# Fitting a minibinder to a fibronectin type-III domain

The surface this binder covered is a patch of strands and loops on a fibronectin type-III domain-containing protein from Verrucomicrobiota. It mixes aromatic and aliphatic side chains with a few charges and a stretch of accessible backbone.

Target sequence: MLDLSISGDQVYVNWGWQGYSAFLDQCELQVDRADSKGFVMLAIDTTPGYTDTQPFPSAPAKWTYQAIYRVADNRVGQWSNAVSIAVGV

Starting binder, 91 residues: NHHHQPKLIVIITATKSKDGITVDIKFVDENGNPLSEEQRAKLLNIAKAMAKKGKDYLKKEDKDGEDAKVNVVITKDPEDDTMYLDIEIKQ

Backbone model:
């Protein structure tokens, strides 16, 4: 489950282990920046939370995030529901 | 009319008793048949990783010396790039 916020002109992606930290290695984060490239790799993260440092566009846009856990370089479980946030201007 | 391939399954059981911690790993397909060497190779690294995690979990959860068990089932659909995990902890 992802929760998004704006902090210091950046998107903060709030994610957690949901009680399974002892059995999981990483969280793979992906973002769709509404630039016709679809979802692309943002980060593979080992500690809850991630700040997306990409500067906001000069025009309004919607950035959409999704995540999946990884164990031993394998995606495990399901992709999260995709969550969006308005950015720009 | 394509032949579908059976899902691949790894069952990892880590057990803590007064005699110590043991780990068992079993590889089967969804029909109960043993996996080929090629099929097992696809699951070996995650199976080893989960066995270690289960063992480590039982070491950290040493409360009053009680018996405990971690059961992990990993299911891989050959047509998917993700795996399903089912984790059960019994004390």

Every structure and outcome here was computed, with effects on binding judged from a model of the interface and never measured.

At the start, the binder's first helix lay across target F23 and V71, and binder K53 formed a salt bridge with target D25. Binder strand residues V70, I87 and I89 also met F23, while the binder loop from D81 to L85 ran along target N74 to G77. This design was the first baseline, meaning the best so far, on which each variant was built.

## I46L + D81W + L85I

With I46L + D81W + L85I applied, binding was predicted to weaken. In the helix, L46 kept target V71 and reached V76, which I85 also still touched. But tryptophan could not replace D81's salt bridge to target R75, and only grazed that arginine. Binder T82 and M83 lost their hold on R75 too, so a loosened loop may have outweighed the added hydrophobic contact.

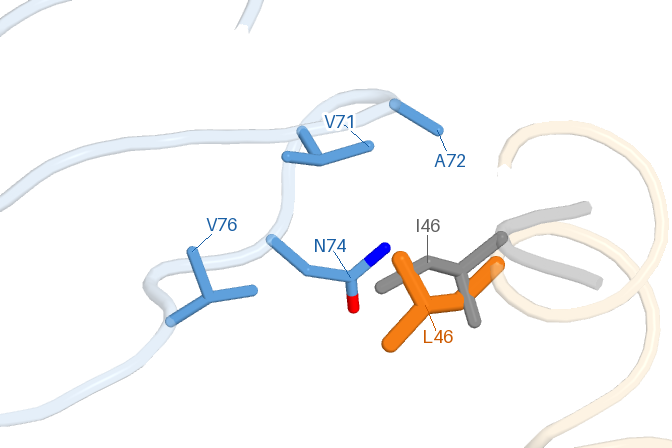
I46L near target V71, A72, N74 and V76, with the old side chain gray, the new one orange and target residues blue. Dashes in these pictures mark polar contacts in a single prediction; the text counts only contacts that most of the models share.

## A49W + D81Y + M83F

For A49W + D81Y + M83F, expected binding was weaker than the baseline's. W49 settled against target A72, and F83 preserved methionine's contact with target N74 and its backbone hydrogen bonds to R75 and G77. Y81 gave up the salt bridge and found no lasting partner, while binder T82 left target I68. The extra aromatic bulk apparently bought little.

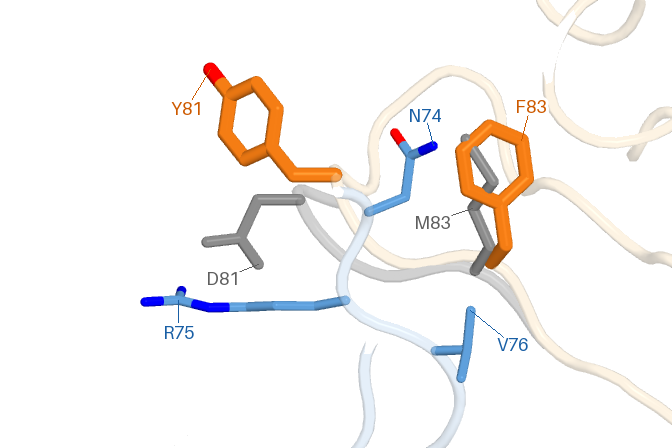
M83F and D81Y beside target N74, R75 and V76.

## N45S + Y57R + M83I

Checked in silico, N45S + Y57R + M83I looked like a wash, and the baseline stayed. The shorter S45 lost a hydrogen bond to the backbone of target A72, while R57 still lay against F23. I83 added contact with target V76 but dropped the backbone bond to R75. Binder D81's salt bridge vanished as well, suggesting that it was not essential.

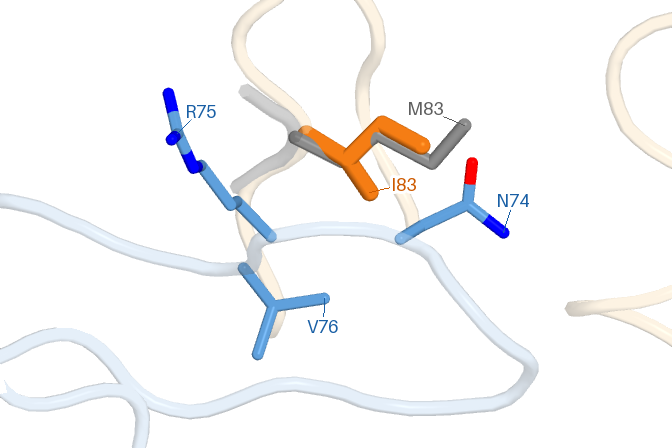
M83I alongside target N74, R75 and V76.

## Y57M + V70Y + L85R

As a variant of the baseline, Y57M + V70Y + L85R was a far weaker predicted binder. The model could not place it reliably, leaving no new contacts to read. Binder Y57 and V70 had both touched target F23, and L85 had covered V76. Putting a charge against that valine is a plausible problem, as is crowding F23 with a tyrosine.

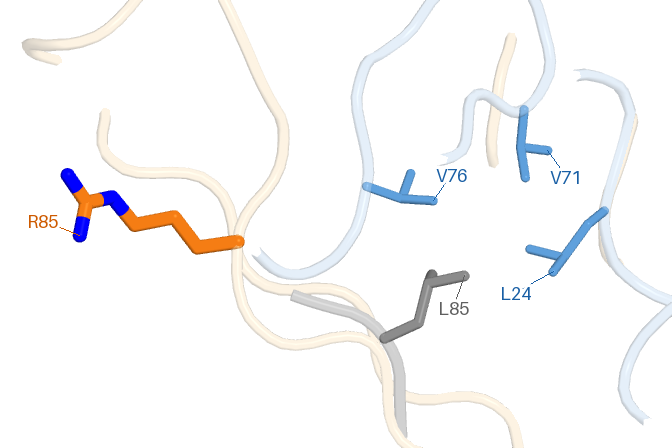
L85R near target L24, V71 and V76, with the variant overlaid on the earlier design's pose.

## P6L + I46V + T82Y

The P6L + I46V + T82Y variant was predicted to bind more tightly than the baseline. Position 6 stayed off the interface, and the smaller V46 retained target V71. In the loop, Y82 kept threonine's contacts with target I68 and R75 and spread across G77, Q78 and W79. Binder D81 also gained a hydrogen bond to W79.

A broad ring suits such a mixed surface, making tyrosine the likeliest contributor, though it was not tested alone. All three swaps entered the baseline.

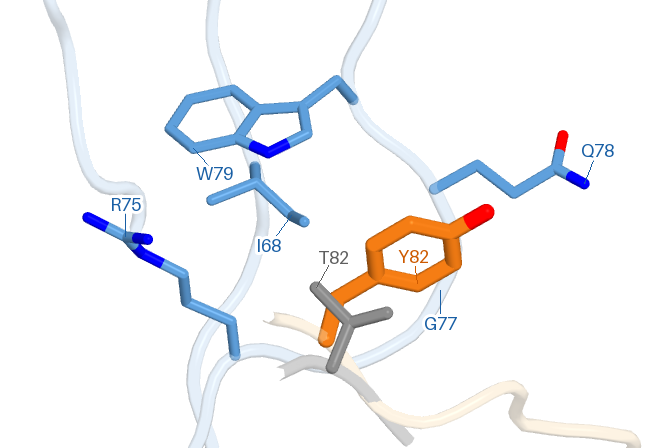
T82Y among target I68, R75, G77, Q78 and W79.

## V46H + Y57W + L85N

When V46H + Y57W + L85N went in, modelled binding weakened sharply. H46 touched target V71 and N74, W57 stayed on F23, and N85 still met V76. However, both valines now faced polar side chains, which are costly to bury without hydrogen-bond partners. Binder N45 also lost its bonds to target A72 and N74, and D81 its bond to W79.

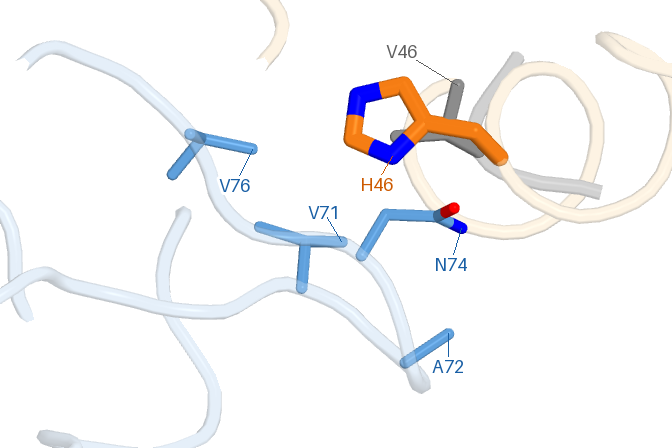
V46H near target V71, A72, N74 and V76.

## A49E + D81Q + L85N

For A49E + D81Q + L85N, we expected much weaker binding than the baseline's, and no trustworthy pose emerged. E49 introduced a charge where the helix had skimmed target V71 and A72, and Q81 removed the charge that had paired with R75. Asparagine again replaced the leucine on target V76, adding to the suspicion that this spot needed a hydrophobic partner.

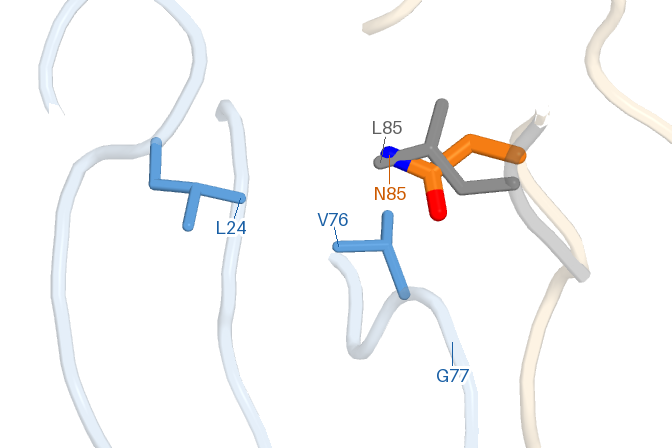
L85N near target L24, V76 and G77.

## Y82M + L85I + I87V

In silico, Y82M + L85I + I87V looked like a major downgrade. M82 held target I68, R75 and W79 but gave up G77 and Q78. The shorter V87 kept target F23 and lost Y20, while I85 remained on V76. Hydrogen bonds from binder N45 and D81 also disappeared. All the new side chains were hydrophobic, so shape and reach probably mattered as well.

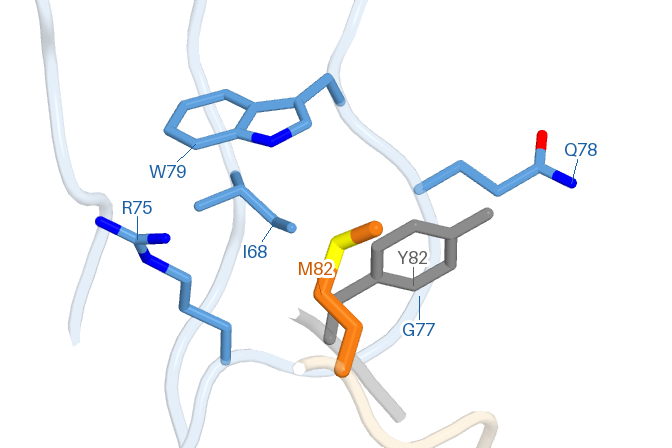
Y82M with target I68, R75, G77, Q78 and W79.

## Y57L + D81R + M83F

Set against the baseline, Y57L + D81R + M83F was a weaker binder in the model. L57 maintained contact with target F23, and F83 kept the loop's backbone pairing. R81 lost aspartate's bonds to target R75 and W79 and brought a positive charge near R75, which may have repelled it. Binder N45 also let go of target N74.

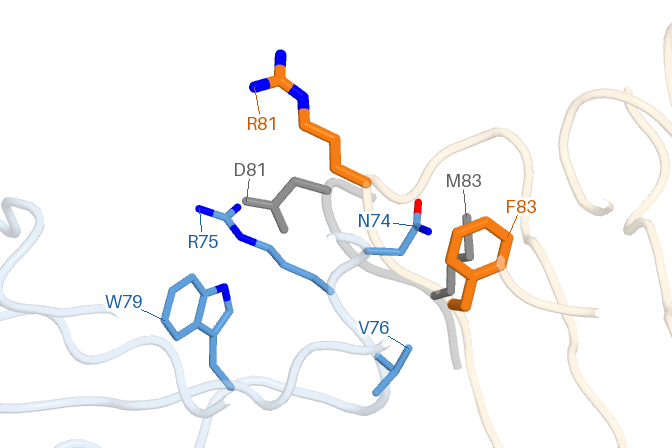
M83F and D81R near target N74, R75, V76 and W79.

## M50L + G54S + Y84P

The M50L + G54S + Y84P variant was expected to grip the target more tightly than the baseline. The helix contacts changed little: L50 still covered target F23 and V71, and S54 only brushed F23.

The loop, however, appeared to slide along by two residues. P84 took up target I68 and R75, previously the partners of binder Y82. L85 assumed M83's role, touching target N74 and pairing with the backbone of R75 and G77, while binder I87 now met V76. Binder D81's bonds to R75 and W79 were lost, as was N45's to N74. Proline restricts the backbone and may have favored this arrangement. All three swaps were carried forward.

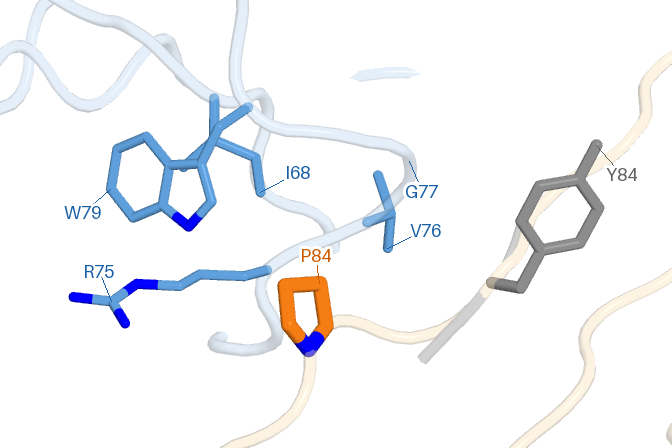
Y84P near target I68, R75, V76, G77 and W79, with the old binder overlaid on the new pose.

## V70Y + L85Q + I87V

With V70Y + L85Q + I87V applied, predicted binding fell steeply, and the model found no dependable placement. Binder L85 and I87 had shared target V76, and these swaps made one polar and the other smaller. Tyrosine also added bulk at position 70, next to target F23. Any of these could have upset the fit.

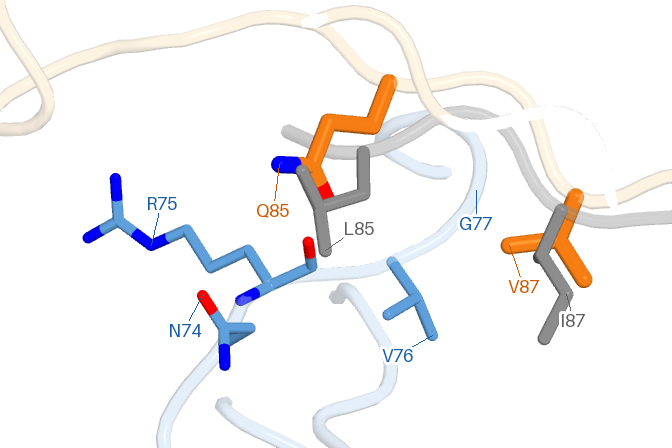
L85Q and I87V near target N74, R75, V76 and G77, with the variant overlaid on the earlier design's pose.

## Q5G + S17D + L50M

For Q5G + S17D + L50M, expected binding was on par with the baseline's, so the swaps were not kept. Binder positions 5 and 17 had no stable target contact before or after. Methionine covered target F23 and V71 just as leucine had, suggesting that either suited this spot and that M50L had contributed little to the earlier gain.

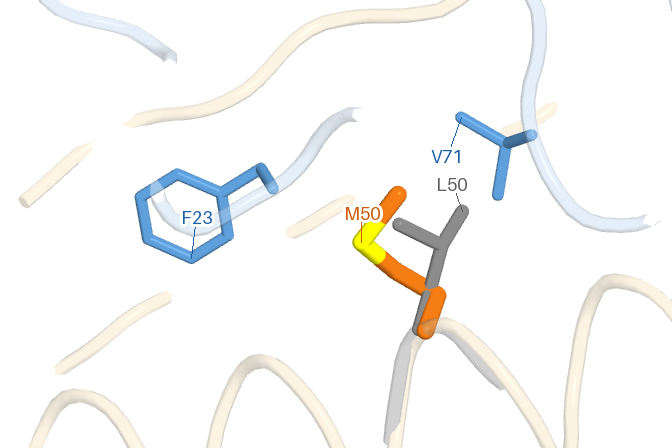
L50M beside target F23 and V71.

## L50I + V72Y + L85V

The computed check made L50I + V72Y + L85V a large step down. Binder Y72 made new contact with target F23, including a hydrogen bond to its backbone. But I50 lost F23 and scarcely reached V71, while V85 lost target N74 and the backbone pairing with R75 and G77. Binder P84 and I87 left their partners too. Branching close to the backbone may have fitted poorly at 50 and 85.

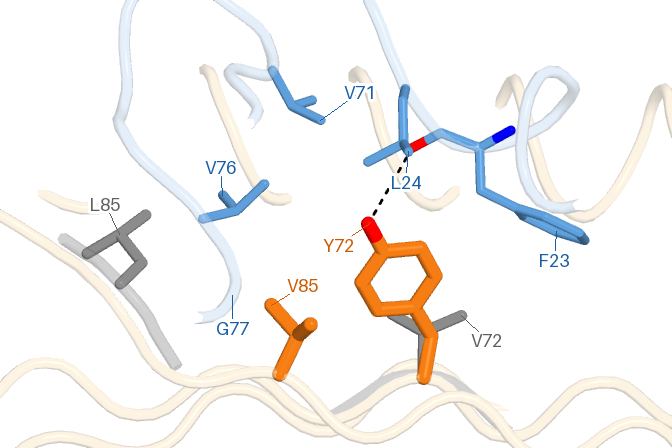
L85V and V72Y near target F23, L24, V71, V76 and G77, with the old binder overlaid on the new pose.

## V70R + I87L + I89V

Relative to the baseline, V70R + I87L + I89V was a weaker predicted binder. R70 still touched target F23. L87 moved from target V76 to Y20 and F23, which the shortened V89 no longer held. Binder P84 left I68 and R75, and D81's salt bridge returned. Together, these changes suggested a slide back toward the older loop arrangement.

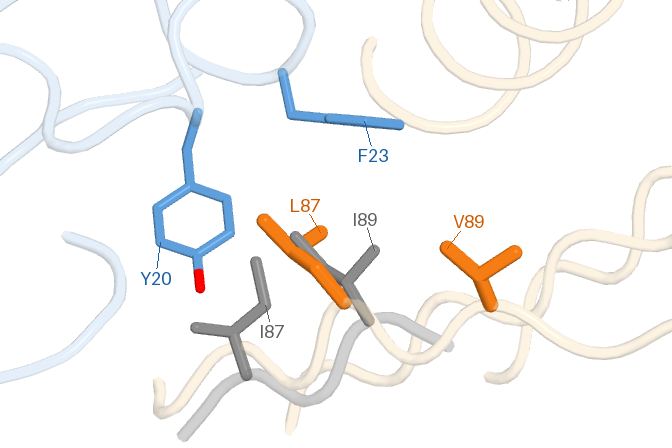
I87L and I89V near target Y20 and F23, with the old binder overlaid on the new pose.

## K53P + S54A + L85Y

The K53P + S54A + L85Y variant was predicted to bind far less tightly, and its position on the target was unresolved. Proline removed the lysine that had lain on target F23 and paired with D25, and it probably distorted the helix. Y85 may also have been too bulky beside target N74 and V76. A54 was a milder change at the interface's edge.

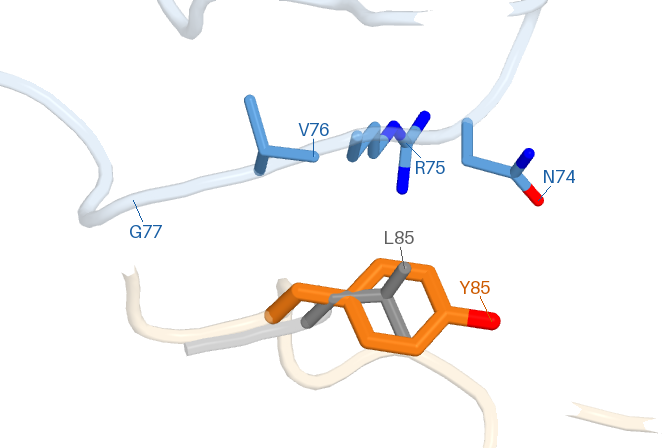
L85Y near target N74, R75, V76 and G77.

## S54W + I87L + Q91F

When S54W + I87L + Q91F was applied, the model pointed to much weaker binding. L87 kept target V76, and F91, at the binder's tip, made no persistent contact. W54 pressed onto target F23, but binder V70 lost that ring and I89 lost both it and Y20. The large tryptophan may have displaced them.

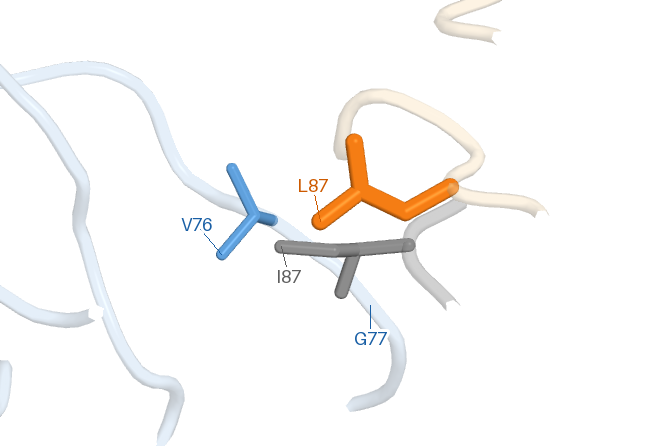
I87L beside target V76 and G77.

## The final design

The best design was the M50L + G54S + Y84P variant, which also carried P6L + I46V + T82Y. Its interface was modelled with confidence, and its predicted binding was far better than the start's.

Final sequence: NHHHQLKLIVIITATKSKDGITVDIKFVDENGNPLSEEQRAKLLNVAKALAKKSKDYLKKEDKDGEDAKVNVVITKDPEDDYMPLDIEIKQ

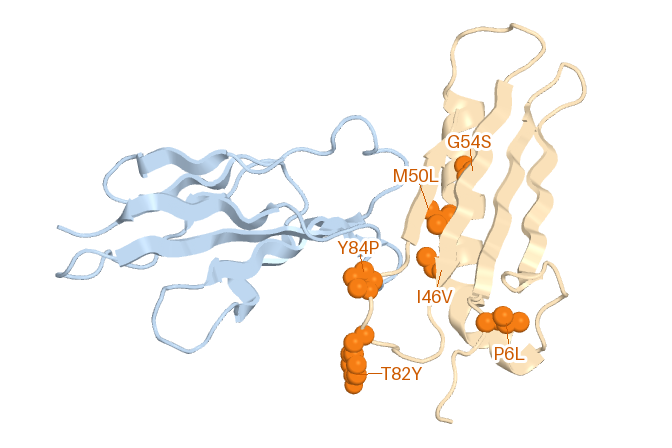
The whole final complex, with the target pale blue, the binder pale orange and side chains that differ from the start as orange spheres.

## What this target wants

The predictions favored a close hydrophobic fit around target F23, supplied by binder L50, Y57, V70 and I89, with I89 also reaching Y20. K53 suited the same area, lying on the ring and pairing with target D25. Target V71 was covered by a compact valine at 46 and either leucine or methionine at 50.

Along target N74 to G77, they favored backbone pairing flanked by nonpolar side chains: P84 on I68 and R75, L85 on N74 and V76, and I87 on V76. Tyrosine at 82 looked useful in the earlier loop arrangement, but neither its contacts nor D81's salt bridge featured in the final interface.

Every variant that replaced L85 was predicted to bind less well, although other swaps always came with it. The models likewise argued against polar or charged groups facing target V76, shorter side chains at binder 87 and 89, extra bulk around F23, and proline within the contacting helix.